# Nanobody design against a DUF7683 domain-containing protein

The target is a DUF7683 domain-containing protein from Bacteroidota.

Target sequence: METEVQRLISWFDKETDSLISEYNIEVLISLDELKTIFDPYPDDPLMYMVYDISPEIGVSLNKYFPFSFDFEKYSYQLDCFTAGT

Starting nanobody, numbered sequentially along the chain: QVQLVESGGSLVQPGGSLRLSCAASGRSIYLYGMGWFRQAPGKEREFVAAISGGRARTNYADSAKGRFTLSRDNTKNTVYLQMNSLKPDDTAVYYCAAFLPRQREVTVEEVNYWGQGTQVTVSS

Computed backbone of the complex, before any changes:
Amino acid sequence: METEVQRLISWFDKETDSLISEYNIEVLISLDELKTIFDPYPDDPLMYMVYDISPEIGVSLNKYFPFSFDFEKYSYQLDCFTAGT
Amino acid sequence: QVQLVESGGSLVQPGGSLRLSCAASGRSIYLYGMGWFRQAPGKEREFVAAISGGRARTNYADSAKGRFTLSRDNTKNTVYLQMNSLKPDDTAVYYCAAFLPRQREVTVEEVNYWGQGTQVTVSS
């Protein structure tokens, strides 16, 4: 049973597809705010699925918190993981 | 909603190899955590391997590490488990699983969708 989640930005090297790092944004932006930015899938009301972060979405996220995107080098996604062990 | 169908379970000799497939329908597996569990007779279902959604991370149970490889083909909406160096202890029904939210360490209670299972038997 899932009880808590952590939402985070994950980014990956475009050439190698390797995970570079994660940045936890749970305390920086609310689910309701994320919903306005990402316009989530109708069957995913809690935004548990993966959402790719486009440059336009990156600009919108930066209205809520500072983050240095480099879309030339990296691919970005919004992840939602359980707090789980 | 996602529906999962496993295939590829068979009888193999010790030391042999087998590739399991899990074909998904209804939604893209890119969006989900995906994984494999197994259940031997008289034992509880146990974790084998998982891959996170999106650009992905994999993790393996200690019993699978080094012998089993999980991979994903998003264009066929299918997850694979390549099993090498099989042992009699690997005999079990293998189940494909999908889960949200994605877990770093996946438990049976956190799985949202199961396949019906495919039997792997390693001759003793």

All structures here, and all gains, losses and ties in binding, are computed rather than measured.

## Round 1: Tyr32 to Val

The binder's Tyr32, in CDR1, packs against Met49 in a target loop. In the Tyr32 to Val variant, the predicted interaction is weaker, and no reliable binding arrangement emerges. Valine is probably too short to replace the ring against methionine. The starting design remains the baseline.

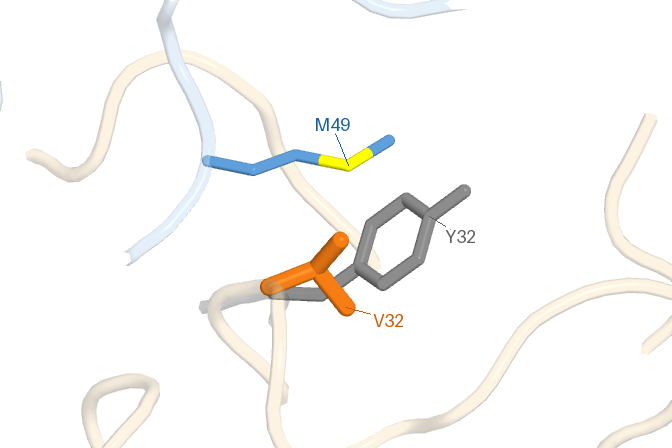
Tyr32 to Val near target Met49, with the old side chain in gray, the new one in orange and target residues in blue. Dashes in these pictures mark polar contacts in a single prediction; the text follows the consensus of the predictions, so the two can differ.

## Round 2: Glu109 to Leu

Glu109, in the binder's CDR3, has no lasting contact with the target. If we introduce leucine, predicted binding holds steady. Leu109 also finds no partner, which may explain the indifference, although binder Pro101 and Arg102 lose their contacts with target Cys80. The baseline stays.

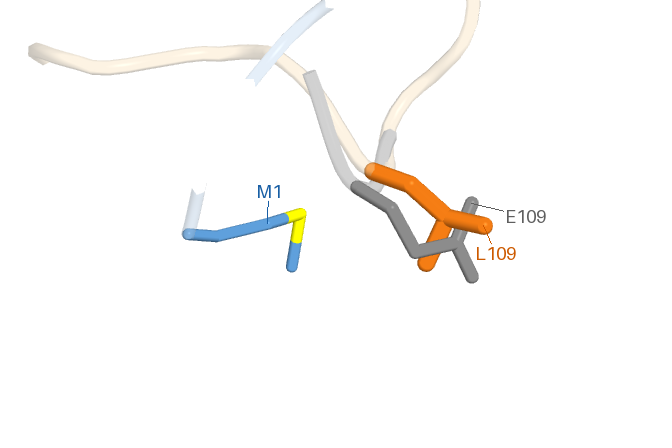
Glu109 to Leu, shown with target Met1.

## Round 3: Pro101 to Trp

Consider Pro101 to Trp, at a CDR3 position nestled against target Val5, Tyr48, Cys80 and Thr82. The mutation is predicted to hurt binding, and the nanobody's placement becomes uncertain. The large indole may not fit, and the loop loses proline's backbone constraint. Proline is retained.

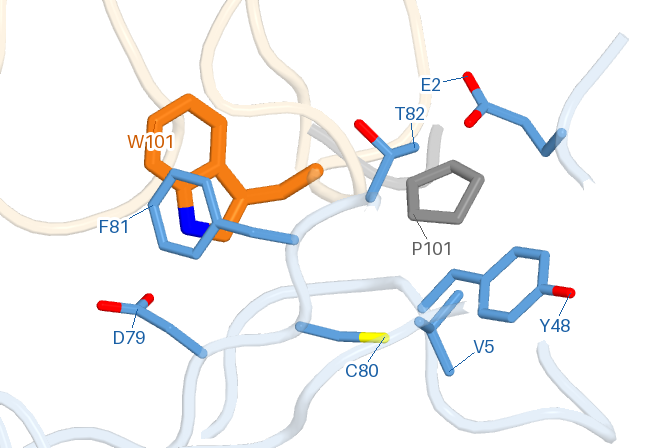
Pro101 to Trp, laid onto the earlier design's pose, with target residues including Val5, Tyr48, Cys80 and Thr82.

## Round 4: Arg102 to Ile

The binder's Arg102 lies against target Val50, Asp79 and Phe81, forms a salt bridge with Asp79, and hydrogen bonds backbone to backbone with Cys80 and Thr82. In the isoleucine variant, the modelled interaction is preserved.

The salt bridge goes, but Ile102 keeps the backbone bonds and the Phe81 contact, and binder Pro101 now reaches Phe81 too. Main-chain pairing with this target strand seems to matter more than the charge. The baseline is unchanged.

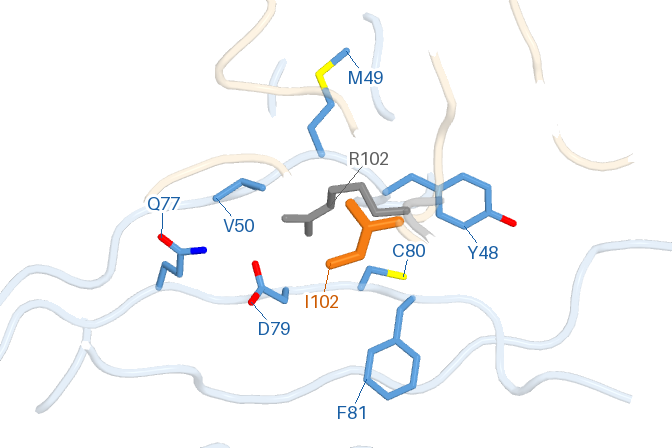
Arg102 to Ile, with target residues including Val50, Asp79, Cys80 and Phe81.

## Round 5: Gly53 to Trp

Gly53, in the binder's CDR2, only grazes target Val50 and Gln77. With tryptophan here, we see much looser predicted binding and no dependable pose. Glycine probably lets the loop approach the target more closely than a bulky ring allows. The mutation is dropped.

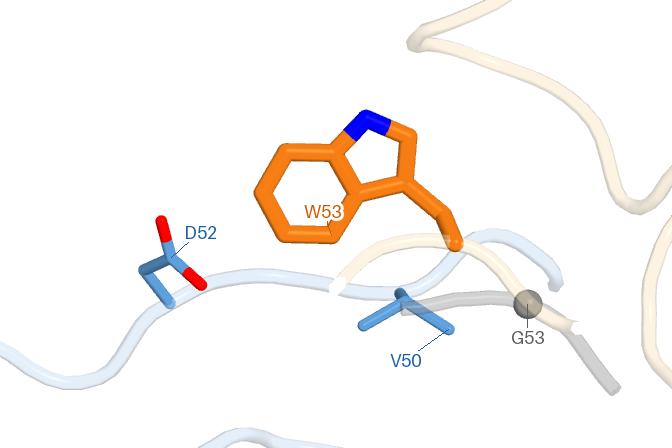
Gly53 to Trp near target Val50 and Asp52.

## Round 6: Arg57 to Pro

Next is Arg57 to Pro in CDR2. The arginine hydrogen bonds to target Ser10, rests on Leu19 and Phe81, and forms salt bridges with Glu22 and Asp79. The mutation leaves predicted binding about the same.

Pro57 keeps none of these interactions, so the contacts do not explain the tie. Exposed salt bridges may yield little once the cost of shedding water is paid. The baseline keeps arginine.

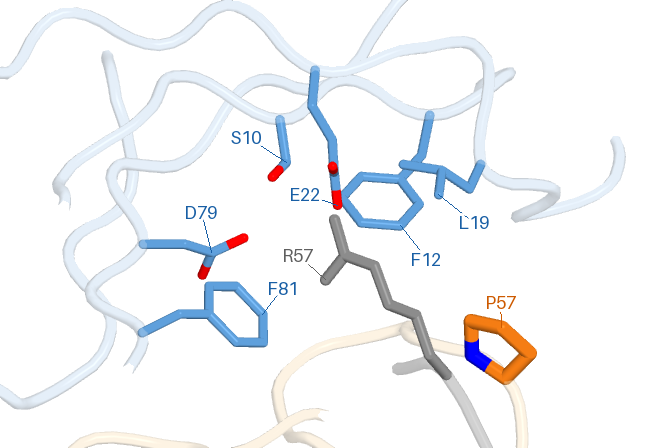
Arg57 to Pro, with target Ser10, Phe12, Leu19, Glu22, Asp79 and Phe81.

## Round 7: Leu100 to Pro and Arg102 to Gly

In CDR3, Leu100 packs against target Tyr48 and Met49, while Arg102 pairs with the target strand running from Asp79 to Thr82. In the variant with Pro100 and Gly102, the computed interaction is greatly weakened, and the complex cannot be placed with confidence.

Proline restricts the backbone and glycine loosens it, so either could disturb the strand pairing. This round cannot separate their effects, and neither is kept.

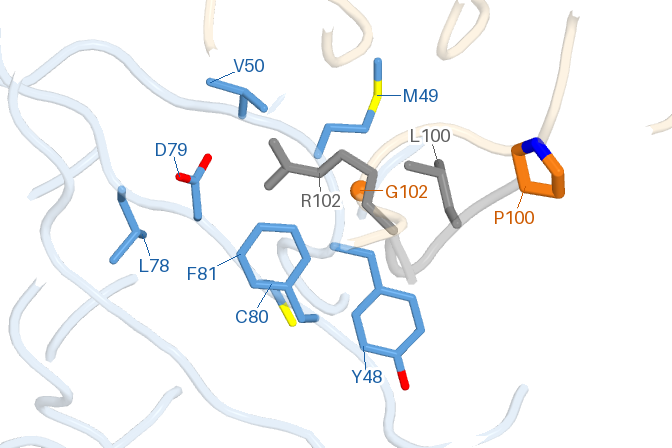
Leu100 to Pro and Arg102 to Gly, with target residues including Tyr48, Met49, Asp79 and Phe81.

## Round 8: Arg27 to Ile

Arg27, in CDR1, forms a salt bridge with target Asp43 and leans on Met49. If we substitute isoleucine, predicted binding stays level. Ile27 makes no persistent contact, and binder Pro101 and Arg102 lose hold of target Cys80. The arginine's contacts appear dispensable in this design, but with no gain the baseline stands.

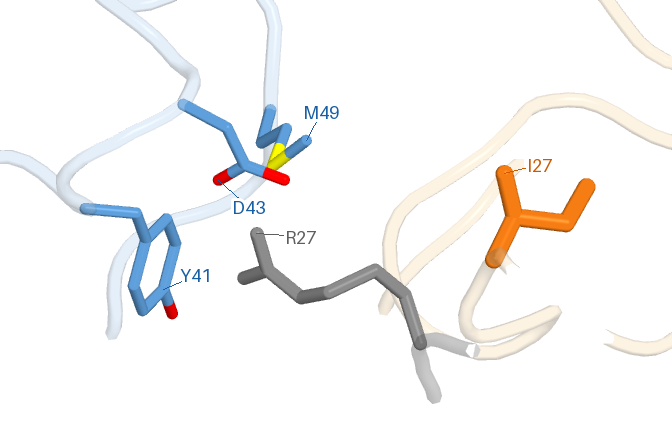
Arg27 to Ile near target Tyr41, Asp43 and Met49.

## Round 9: Pro101 to Ile

Take Pro101 to Ile, again at the binder position that meets target Val5, Tyr48, Cys80 and Thr82. It is expected to impair binding, and the model settles on no clear pose. Isoleucine is much smaller than tryptophan yet also loses ground, suggesting that proline's particular shape or rigidity matters more than hydrophobicity. Proline stays.

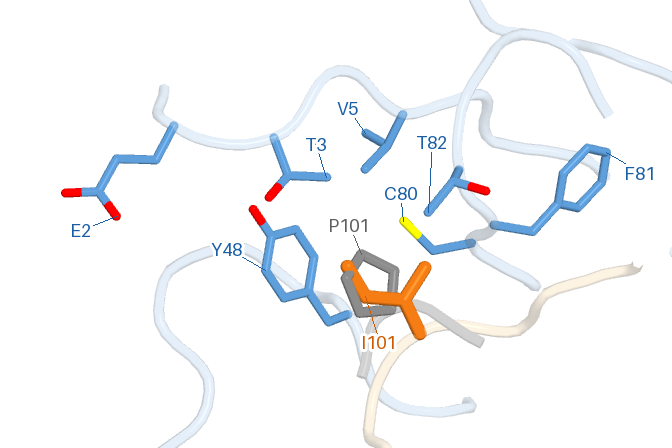
Pro101 to Ile, with target residues including Val5, Tyr48, Cys80 and Thr82.

## Round 10: Tyr30 to Leu and Gly54 to Ile

Tyr30 in CDR1 hydrogen bonds to target Asp52, and Gly54 in CDR2 brushes target Val50 and Gln77. In the Leu30 and Ile54 variant, the predicted interaction is far weaker, with no trustworthy arrangement.

Leucine cannot supply the hydrogen bond, and isoleucine may crowd the CDR2 turn. Either or both could be responsible, and the baseline is unchanged.

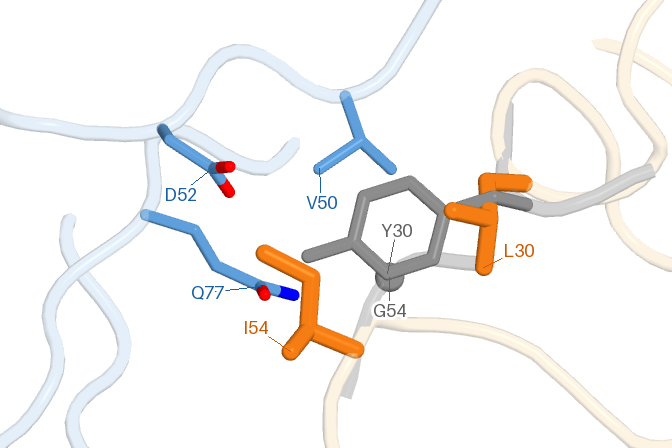
Tyr30 to Leu and Gly54 to Ile, laid onto the earlier design's pose, with target Val50, Asp52 and Gln77.

## Round 11: Leu100 to Arg and Arg102 to Met

The binder's Leu100 rests on target Tyr48 and Met49, and its Arg102 holds the Asp79 salt bridge and backbone bonds to Cys80 and Thr82. If we introduce Arg100 and Met102, we see tighter predicted binding.

Arg100 still packs against Tyr48 and Met49, while adding a salt bridge to target Asp44 and a hydrogen bond to the Asp43 backbone. Met102 gives up the Asp79 bridge but retains the strand pairing and Phe81 contact. Elsewhere, binder Leu31 gains a backbone hydrogen bond with target Val50, and Pro101 touches target Phe81.

Arginine plausibly suits position 100 because its long stem covers a hydrophobic patch while its tip reaches an acidic loop. Neither mutation is tested alone, so the credit belongs to the pair, which becomes the baseline.

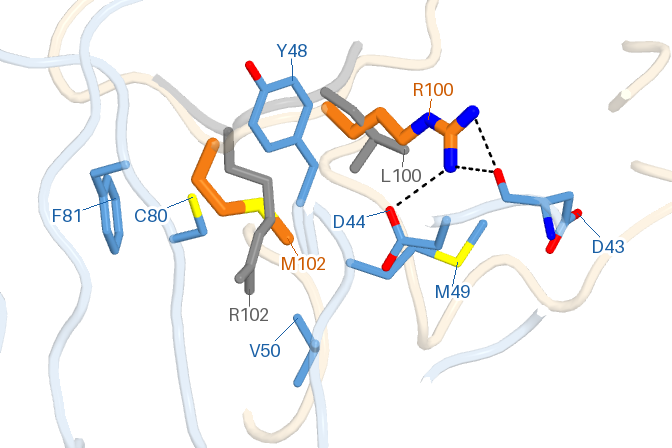
Leu100 to Arg and Arg102 to Met, with target residues including Asp43, Asp44, Tyr48, Met49 and Phe81.

## Round 12: Ala56 to Gly

Consider Ala56 to Gly, at a CDR2 position that only skims target Phe12. It is predicted to help binding greatly.

Gly56 lightly touches target Phe12 and Gln77, and binder Pro101 loses its contact with target Phe81. These small shifts do not account for so large a gain. Glycine may allow a backbone conformation that seats CDR2 better. This variant becomes the baseline.

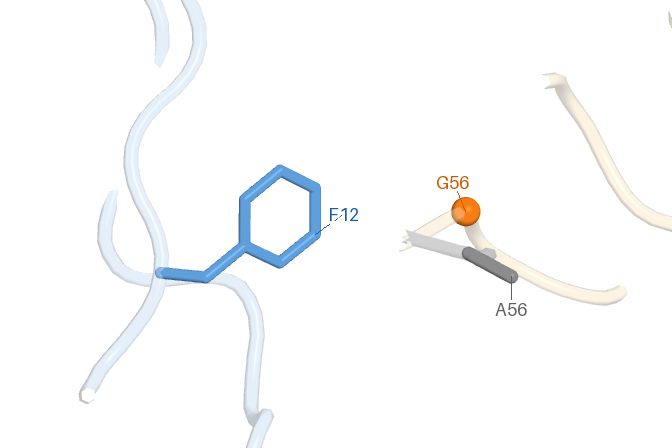
Ala56 to Gly beside target Phe12.

## Round 13: Gly54 to Glu

The binder's Gly54 sits in light contact with target Val50 and Gln77. In the glutamate variant, the modelled interaction is sharply weakened and the pose becomes unreliable.

Repulsion from nearby target Asp52 could contribute. However, the variant carrying uncharged Ile54 also fared badly, albeit with another mutation, so limited room or a need for glycine's flexibility would better cover both. Glycine is retained.

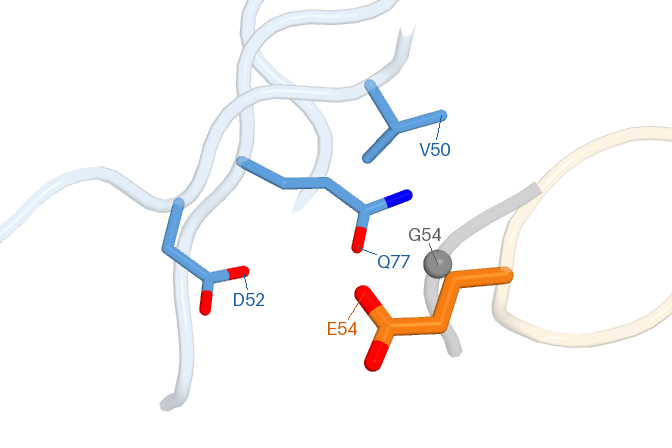
Gly54 to Glu near target Val50, Asp52 and Gln77.

## Round 14: Leu31 to Asn and Gln103 to Ser

Leu31 in CDR1 packs against target Tyr41 and Met49 and bonds backbone to backbone with Val50. Gln103 in CDR3 only grazes target Phe81 and Thr82. With Asn31 and Ser103, predicted binding is looser.

Asn31 still meets Met49 and hydrogen bonds to the Val50 backbone, but loses Tyr41. Ser103 remains marginal. Reduced hydrophobic packing at position 31 is a plausible cause, though the pair leaves this unproven. Neither is carried forward.

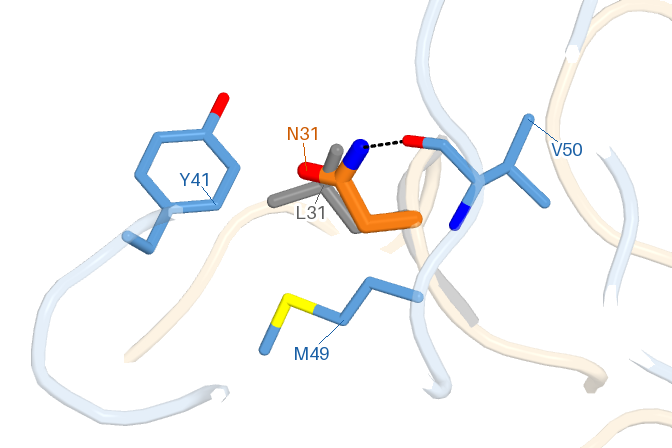
Leu31 to Asn, with target Tyr41, Met49 and Val50.

## Round 15: Val106 to Leu

Next is Val106 to Leu, at a CDR3 position with no stable target contact. It makes little difference to predicted binding. Leu106 also stays clear of the target, and although binder Gln103 gains packing and a hydrogen bond with target Thr82, these bring no evident benefit. The baseline stays.

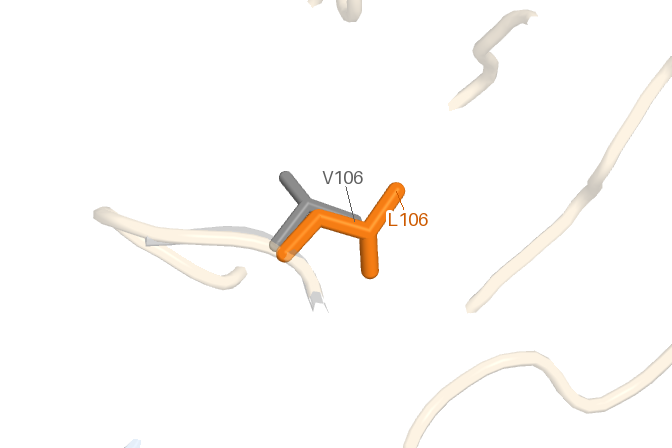
Val106 to Leu, with no target residue close enough to be drawn.

## Round 16: Arg27 to Phe

The binder's Arg27 still pairs with target Asp43 and lies against Met49. In the phenylalanine variant, the computed interaction is weakened.

Phe27 holds neither contact, but Ile27 lost them too without a penalty, so the missing salt bridge is an incomplete explanation. The ring may disturb CDR1, or arginine may matter more in this baseline. Arginine is kept.

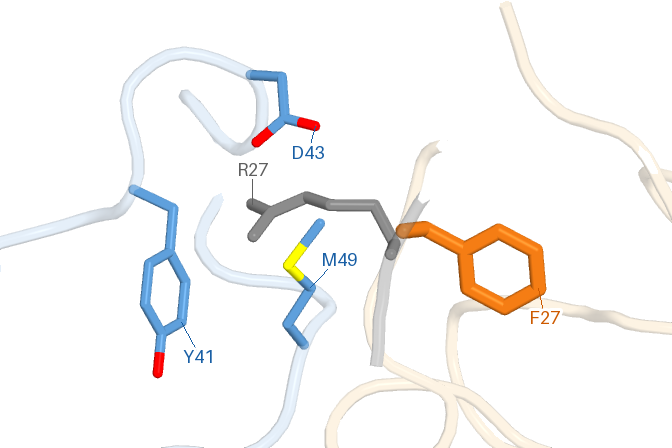
Arg27 to Phe near target Tyr41, Asp43 and Met49.

## Round 17: Met102 to Gly

The binder's Met102 packs against target Cys80 and Phe81 and makes backbone bonds with Cys80 and Thr82. If we introduce glycine, predicted binding holds steady.

Gly102 loses the packing but keeps the backbone bonds, and binder Ser52 now touches target Phe81. This supports a mainly backbone role for position 102. It also points toward Pro100 as the problem in round 7, although the surrounding sequence differs. The baseline keeps methionine.

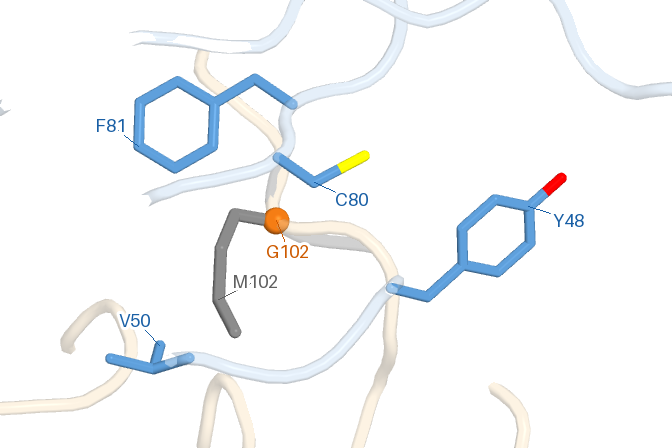
Met102 to Gly, with target Tyr48, Val50, Cys80 and Phe81.

## Round 18: Asn112 to Glu

Take Asn112 to Glu, at a CDR3 position without a lasting target contact. It is predicted to help binding. Glu112 has no steady target partner either, so direct contacts cannot explain the gain. An effect on CDR3's own conformation is one possibility. The mutation joins the baseline.

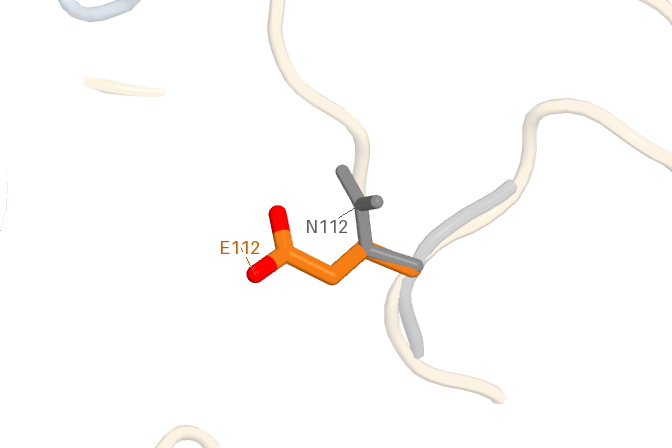
Asn112 to Glu, with no target residue near enough to be drawn.

## The best design

The best design carries Ala56 to Gly, Leu100 to Arg, Arg102 to Met and Asn112 to Glu. Its interface is modelled with confidence, and its predicted binding is far better than the starting nanobody's.

Final sequence: QVQLVESGGSLVQPGGSLRLSCAASGRSIYLYGMGWFRQAPGKEREFVAAISGGRGRTNYADSAKGRFTLSRDNTKNTVYLQMNSLKPDDTAVYYCAAFRPMQREVTVEEVEYWGQGTQVTVSS

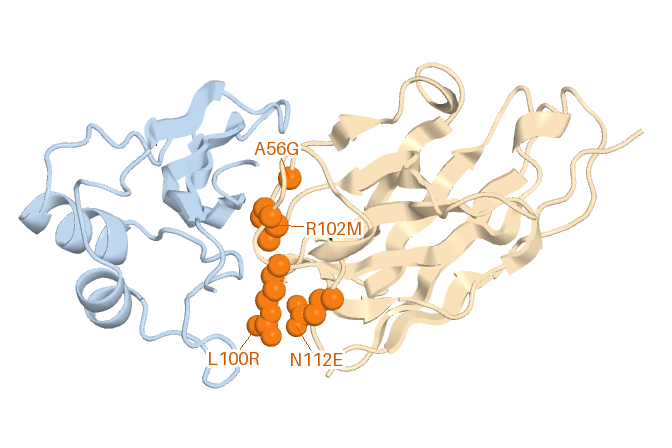
The whole final complex, with the target in pale blue, the binder in pale orange and the side chains that differ from the start as orange spheres.

## What this target wants from a binder

The predictions favor a CDR3 that pairs its backbone with target Cys80 and Thr82. Binder position 102 supplies those bonds and tolerates varied side chains, while position 101 prefers proline against target Val5, Tyr48 and Cys80. Arg100, introduced alongside Met102, suits the spot where target Tyr48 and Met49 adjoin acidic Asp43 and Asp44.

In CDR1, the predictions favor aromatic Tyr32 against target Met49. With less certainty, they favor hydrophobic Leu31 against target Tyr41 and Met49, and a hydrogen bond donor such as Tyr30 facing target Asp52.

In CDR2, they favor glycine at positions 53, 54 and 56, near target Phe12, Val50 and Gln77. Binder Arg55 and Arg104 pair with target Asp17 and Glu22 respectively, but their importance is untested, and the replaceable Arg57 shows that a salt bridge need not add predicted affinity. Glu112 is favored despite having no steady target contact.

The predictions argue against larger side chains at the CDR2 glycines, replacing Pro101, valine at 32, phenylalanine at 27 and, tentatively, proline at 100.